# Substitutions in a minibinder against a Pontibacter DUF4440 protein

The binder covers a surface of the Pontibacter DUF4440 domain-containing protein formed by the edge of a β-sheet, a neighbouring helix and the surrounding loops. The 88-residue minibinder lays its first helix against this surface and pairs its second strand with the sheet edge. All structures, and all gains, losses and neutral effects, are computational estimates rather than measurements.

Target: MRKTIRTTLCTCFAVAVLLTGCNKAEGQQAEEAKADFTQVIPTLEAITADWNKGDLDAFLTVYDSDATFMLPSGPVGVEEMKGYYQEAFTESGTPTSTLSFDSLEVRPLGDRHALVTGRYILTAQDATQQSGRYSLVLAHTNGKWQILHDHSN

Starting design: MSEGEEELELEVVLAAAYPQFLYLNSVAKFHREHNIKQAYIFRDEDGDLVILFLLYNEEQREEVEEFIRELAEEMEATVLSFRLRRRQ

Predicted complex (target, then binder):
Amino acid sequence: MRKTIRTTLCTCFAVAVLLTGCNKAEGQQAEEAKADFTQVIPTLEAITADWNKGDLDAFLTVYDSDATFMLPSGPVGVEEMKGYYQEAFTESGTPTSTLSFDSLEVRPLGDRHALVTGRYILTAQDATQQSGRYSLVLAHTNGKWQILHDHSN
Amino acid sequence: MSEGEEELELEVVLAAAYPQFLYLNSVAKFHREHNIKQAYIFRDEDGDLVILFLLYNEEQREEVEEFIRELAEEMEATVLSFRLRRRQ
């Protein structure tokens, strides 16, 4: 009969624990950082189809739920802006204009944000055209680009 | 170059015309109902709103100016100028 007492020599010092923690953090931080900026323009161009068929709910999904629009009165949220768009750009649920863009330019603002500048063109059915310039700030979150701020004039 | 051709432009300039997206439906309705040749809405380099009307004839000028004064009052904008030009 032998009683075997296992003496566990723990050579684990605070130094070993610190080294283990440091080594595991480095690779994850680097690989998570950068979004695909080539998808910014296709994302923006795709929403013109929703606008052009009068589907404002679909159009507005490109905006983050906390997005702001700069008006002369100051920034407003998505729900207030939806009300303005319904009044200005639909009649009885039918769109009154088509939307197109030109001169879109994308400037990365770090790894997961972008500034977009460009020109929008709204064409009414009777061919009246309204155009202007805008600046958009976008973020890439949860695998998609969304607009955080829209300043159009 | 020939300078006698009749392209009539009535340029309207408005200050404090914000936001400009509120203008398209009203201008498009006027364009349709008053048989205007064409209308463009944009901002100039000073940030003022320009509404450029292409007219078939000079008699249309008065009804455009009346429409613009009423629209500007409704939108709390200021009419800065009306300018009629004949262009090639």

Each trial alters the current lead, initially the starting design.

## 1. Q20P

Binder Gln20, in the first helix, hydrogen-bonds to target Tyr120 and the Asn153 backbone, and through its own backbone to Gln130. In this binder, Q20P is predicted to boost binding, and it is carried forward.

Proline rests against target Gln130 and Asn153, and binder Phe21 now supplies a backbone hydrogen bond to target Gln130. Binder Leu22 reaches target Tyr84, while some contacts with target Pro72 and Asp126 lapse. Burying the glutamine amide may have cost more than its hydrogen bonds repaid.

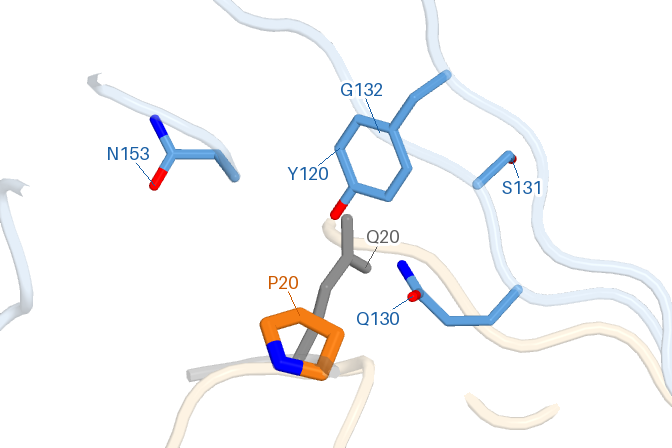
Q20P, with the old side chain in gray, the new in orange, and target residues including Tyr120, Gln130 and Asn153 in blue. The close-ups each come from a single predicted structure, whose polar contacts are dashed; the text follows the consensus of the predictions, so the two can differ.

## 2. I41N

Binder Ile41, in the second strand, forms backbone hydrogen bonds with target Gln129 and Ser131 and lies against Gln130. Calculations indicate that I41N strongly disfavors complex formation, so isoleucine stays.

The variant cannot be placed reliably on the target. Asparagine, a poor strand former, may disturb the pairing.

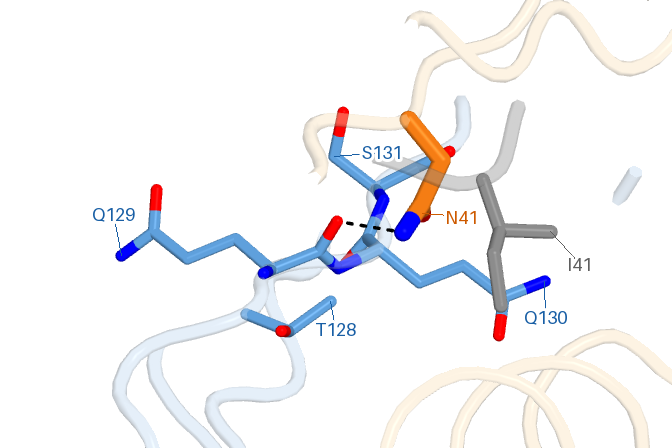
I41N beside target Gln129, Gln130 and Ser131.

## 3. E63D

Binder Glu63, in the second helix, makes no lasting contact with the target. In the modelled complex, the E63D variant binds about as favorably as the current lead, and it is not adopted.

Aspartate also stays clear of the target, which probably explains why a shorter side chain of the same charge matters little.

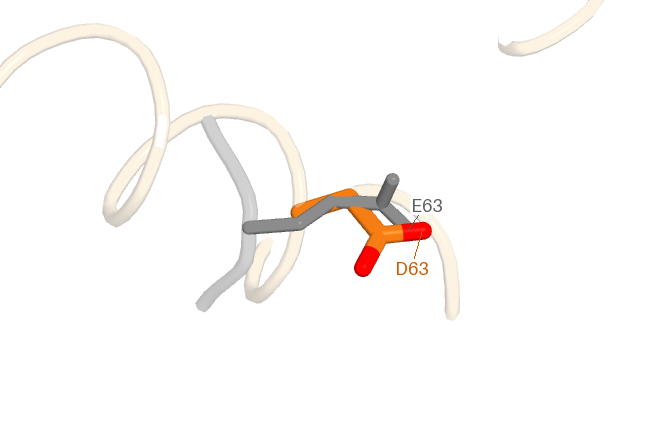
E63D, with no target residue near enough to draw.

## 4. I41V

Valine removes one carbon from binder Ile41, which leans on target Gln130 within the strand pairing. I41V is expected to impair binding severely, and the current lead stands.

No dependable bound arrangement emerges. Valine suits strands well, so the particular shape of isoleucine may matter, though there are no contacts to confirm this.

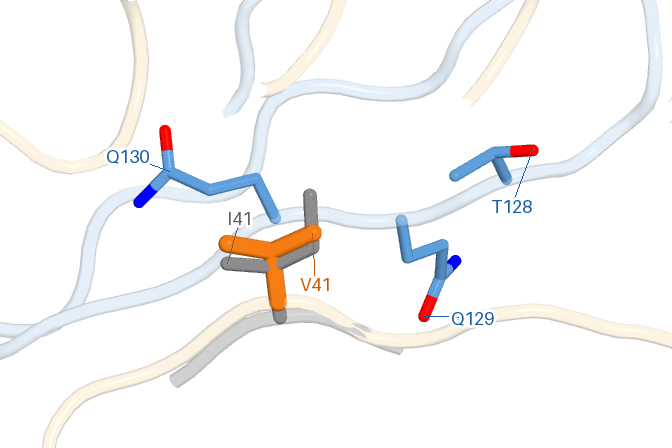
I41V beside target Thr128, Gln129 and Gln130.

## 5. L24G

Binder Leu24, in the first helix, nestles against target Leu122, Thr128 and Gln130. Here L24G is predicted to reduce binding sharply, and leucine is retained.

The position of the binder becomes uncertain. Glycine plausibly leaves a hydrophobic patch uncovered and may also loosen the helix.

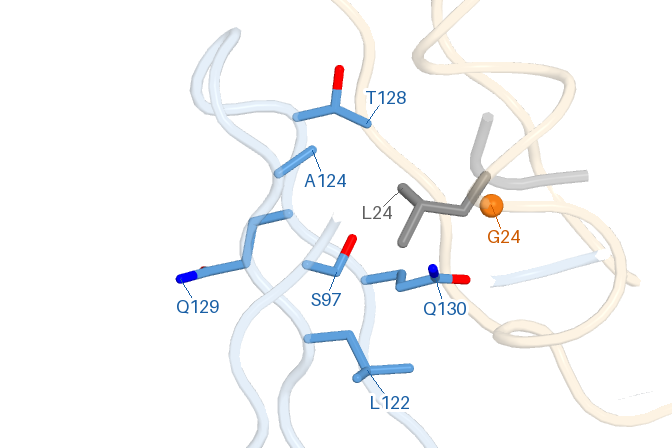
L24G among target Leu122, Thr128 and Gln130.

## 6. P20G

Binder Pro20 sits against target Gln130 and Asn153. Calculations indicate that P20G favors complex formation, and the variant becomes the current lead.

Glycine only grazes target Tyr120, Gln130 and Asn153. Binder Phe21 gains target Tyr120, giving up Tyr84, Ala88 and the hydrogen bond to Gln130. Binder Tyr18 regains target Pro72, and binder Ala28 meets target Thr128. Removing the side chain may let the helix settle into a better fit.

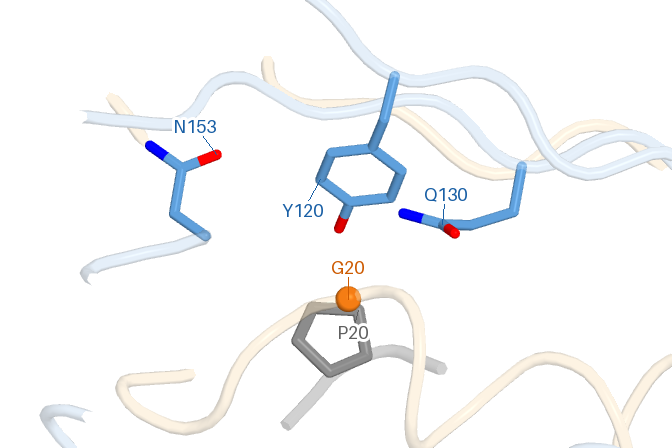
P20G near target Tyr120, Gln130 and Asn153.

## 7. L24R

Arginine brings a positive charge to where binder Leu24 meets target Leu122, Thr128 and Gln130. The modelled L24R variant binds far less favorably than the current lead and is set aside.

Arginine keeps target Leu122 and Gln130 but loses Thr128, while binder His31 gains target Ala127. A likely penalty is partial burial of a charge beside the target leucine.

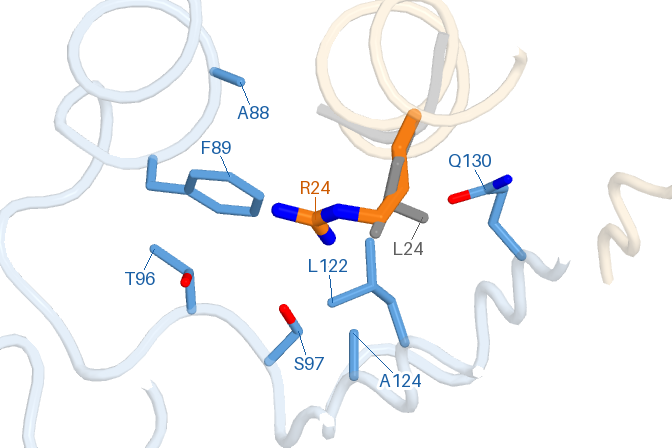
L24R among target residues including Phe89, Leu122 and Gln130.

## 8. Y18I

Binder Tyr18, in the loop before the first helix, lies against target Pro72. Y18I probably impairs binding, according to the calculations, and is not kept.

Isoleucine finds no stable partner, and binder Phe21 trades target Tyr120 for Tyr84. Aromatic rings stack well on proline, an interaction that a branched aliphatic side chain may not reproduce.

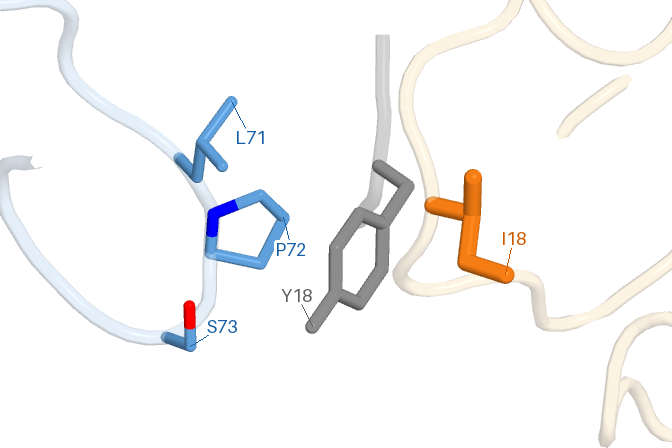
Y18I beside target Leu71, Pro72 and Ser73.

## 9. A17G

Binder Ala17, in the same loop, also touches target Pro72. In this binder, A17G leaves predicted binding essentially unaltered, and alanine remains.

Glycine merely brushes the proline, suggesting that the alanine methyl group contributes little.

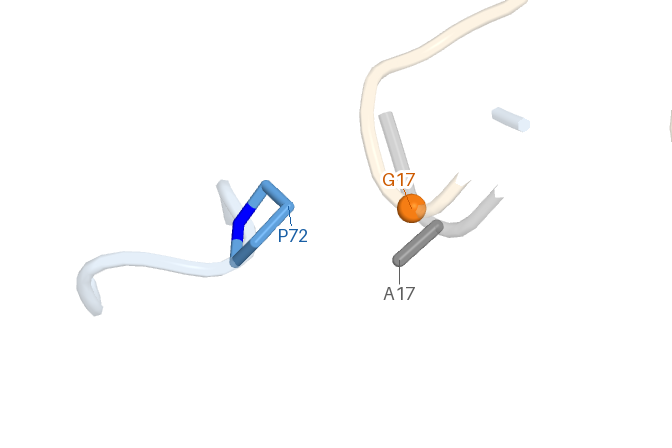
A17G beside target Pro72.

## 10. G20N

Binder Gly20 makes only glancing contact with target Tyr120, Gln130 and Asn153. Calculations indicate that G20N strongly disfavors complex formation, so glycine is retained.

Asparagine presses on target Gln130 and Asn153 and hydrogen-bonds to the latter's backbone. Binder Phe21 shifts from target Tyr120 back to Tyr84 and Ala88, binder Tyr18 leaves target Pro72, and binder Arg32 loses its salt bridge to target Asp126. As with glutamine, an amide here seems to gain local contacts at the expense of the wider fit.

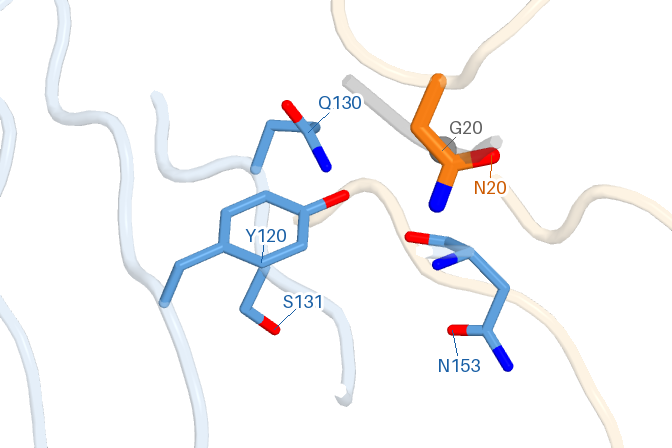
G20N near target Tyr120, Gln130 and Asn153.

## 11. R43H

Binder Arg43, in the second strand, rests on target Asn153. In the computed complex, the R43H variant binds less favorably than the current lead, and it is dropped.

Histidine preserves that contact, but binder Ala17 and Tyr18 both leave target Pro72. Binder Phe21 moves from target Tyr120 to Tyr84 and Ala88, and binder Asn25 hydrogen-bonds to the target Ala88 backbone. The loss may arise from this broader shift, since the local contact does not explain it.

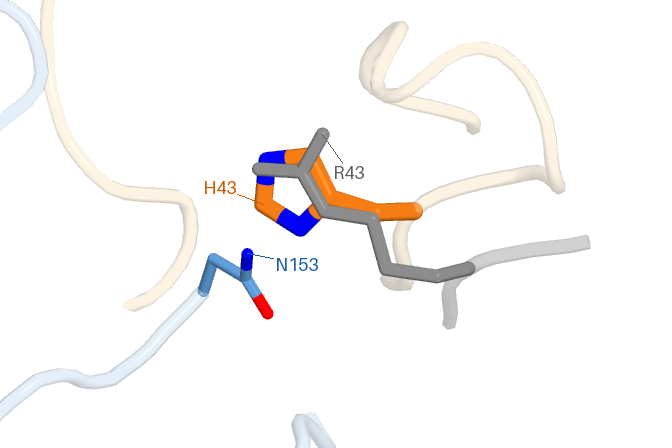
R43H beside target Asn153.

## 12. Y18E

Glutamate replaces the ring of binder Tyr18, which covers target Pro72. Y18E is expected to impair binding, and tyrosine stays.

Glutamate scarcely reaches the proline. Binder Ala17, Pro19 and Phe21 also lose target Pro72, Leu71 and Tyr120, respectively, suggesting that the ring helps seat the whole loop.

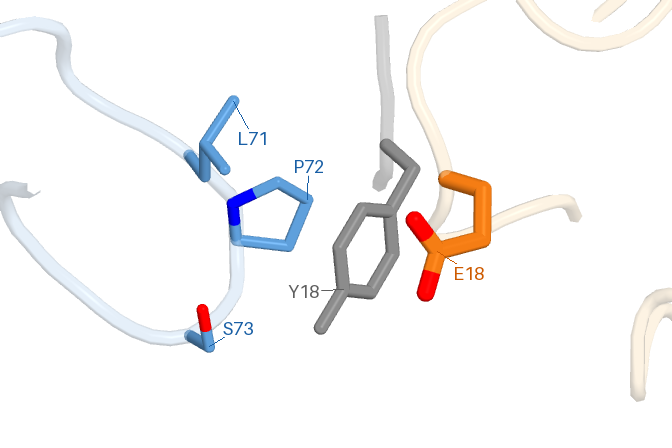
Y18E beside target Leu71, Pro72 and Ser73.

## 13. I41S

Binder Ile41 pairs with target Gln129 and Ser131 and contacts Gln130. Here I41S is predicted to reduce binding, and it is not carried forward.

Serine maintains these interactions. Binder Leu24, however, loses contact with target Gln130, to which binder Phe21 gains a backbone hydrogen bond. Isoleucine may support the surrounding packing, but the contacts do not explain why serine fares less badly than the more similar valine.

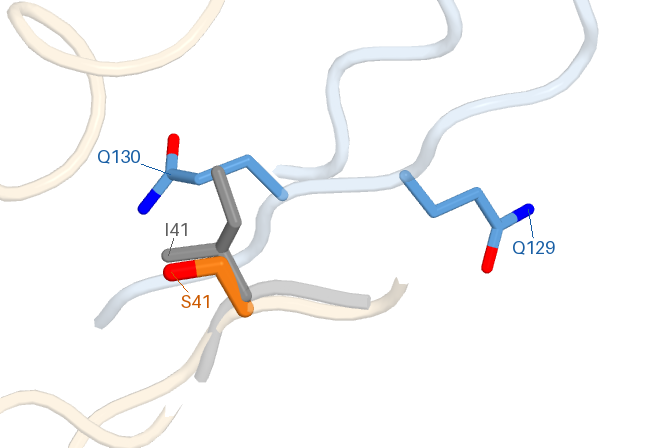
I41S beside target Gln129 and Gln130.

## 14. Y18T

Threonine puts a short polar side chain where binder Tyr18 meets target Pro72. Calculations indicate that Y18T disfavors complex formation, leaving the current lead unchanged.

Threonine has no persistent target contact. Binder Pro19 and Phe21 lose target Leu71 and Tyr120, respectively, although binder Asn25 gains a hydrogen bond to the target Ala88 backbone. A hydroxyl group apparently cannot stand in for the ring.

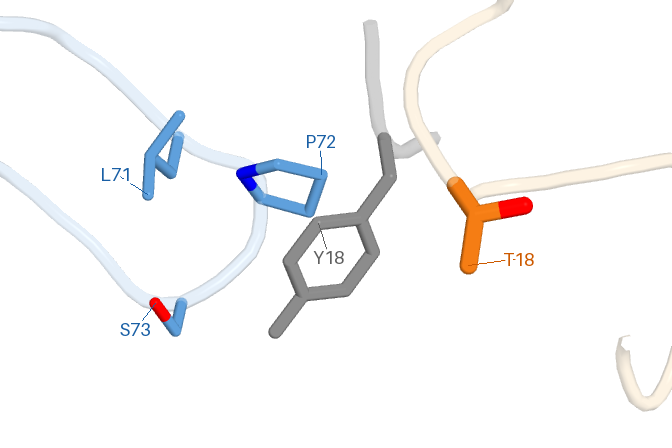
Y18T beside target Leu71, Pro72 and Ser73.

## 15. L24E

Glutamate introduces a negative charge where binder Leu24 touches target Leu122, Thr128 and Gln130. The modelled L24E variant binds much less favorably than the current lead and is discarded.

Like arginine, glutamate retains target Leu122 and Gln130 but loses Thr128. Binder Phe21 and Gln38 add contacts with target Gln130 and Ala127, respectively. That both charges fare poorly suggests a need for a nonpolar side chain.

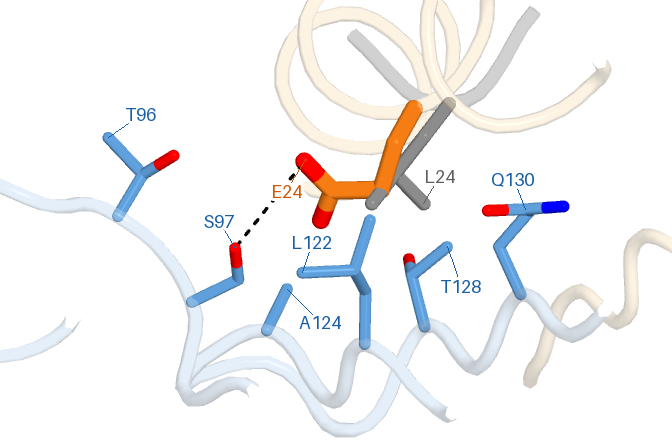
L24E among target Leu122, Thr128 and Gln130.

## 16. Y40L

Binder Tyr40, in the second strand, only skims target Gln129. By the calculations, Y40L probably makes no difference to binding, and tyrosine is kept.

Leucine makes equally marginal contact, so this side chain appears peripheral to the interface.

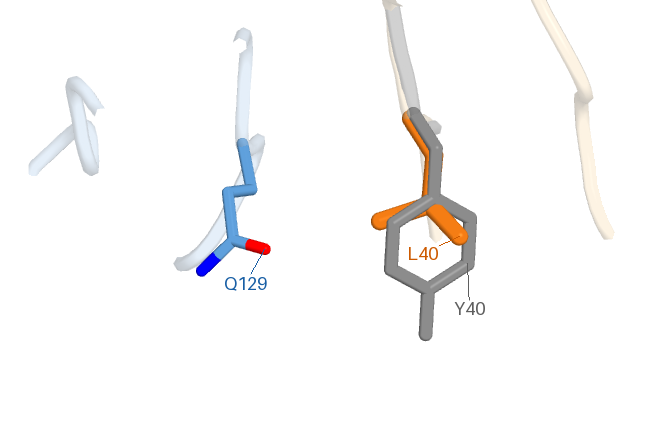
Y40L beside target Gln129.

## The final design and what the target favors

The best design comes from trial 6. It differs from the start only by Q20G, reached through proline, and is predicted to bind far better.

Final design: MSEGEEELELEVVLAAAYPGFLYLNSVAKFHREHNIKQAYIFRDEDGDLVILFLLYNEEQREEVEEFIRELAEEMEATVLSFRLRRRQ

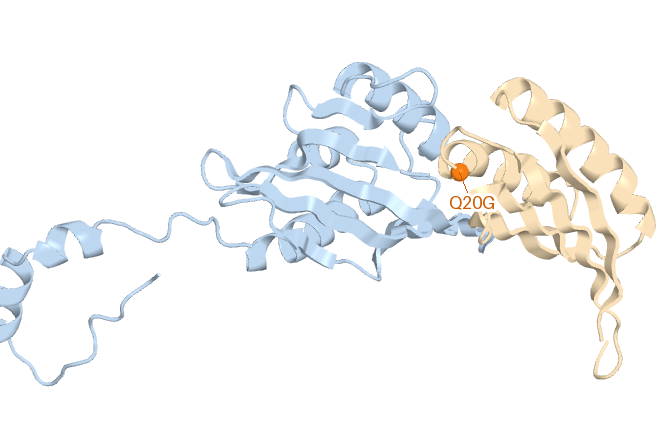
The final complex, with the target in pale blue, the binder in pale orange and the Q20G position marked by orange spheres.

The predictions favor a binder that extends the target's sheet and covers the adjacent surface with a helix. The backbones of binder Ala39 and Ile41 pair with target Gln129, and that of Ile41 also with target Ser131. Isoleucine is preferred at binder position 41, even over valine, and arginine over histidine at 43.

In the binder helix, the predictions favor glycine at 20 and nonpolar leucine at 24, against target Leu122. In the preceding loop they favor aromatic Tyr18 against target Pro72. Binder Phe21 contacts target Met81, Tyr85 and Tyr120, and binder His31 and Arg32 engage target Asp126, although none of these positions is tested directly.

The changes to avoid are amide side chains at binder position 20, charge or glycine at 24, smaller residues at 41 and loss of the ring at 18. The substitutions tried at 17, 40 and 63 are predicted to be neutral.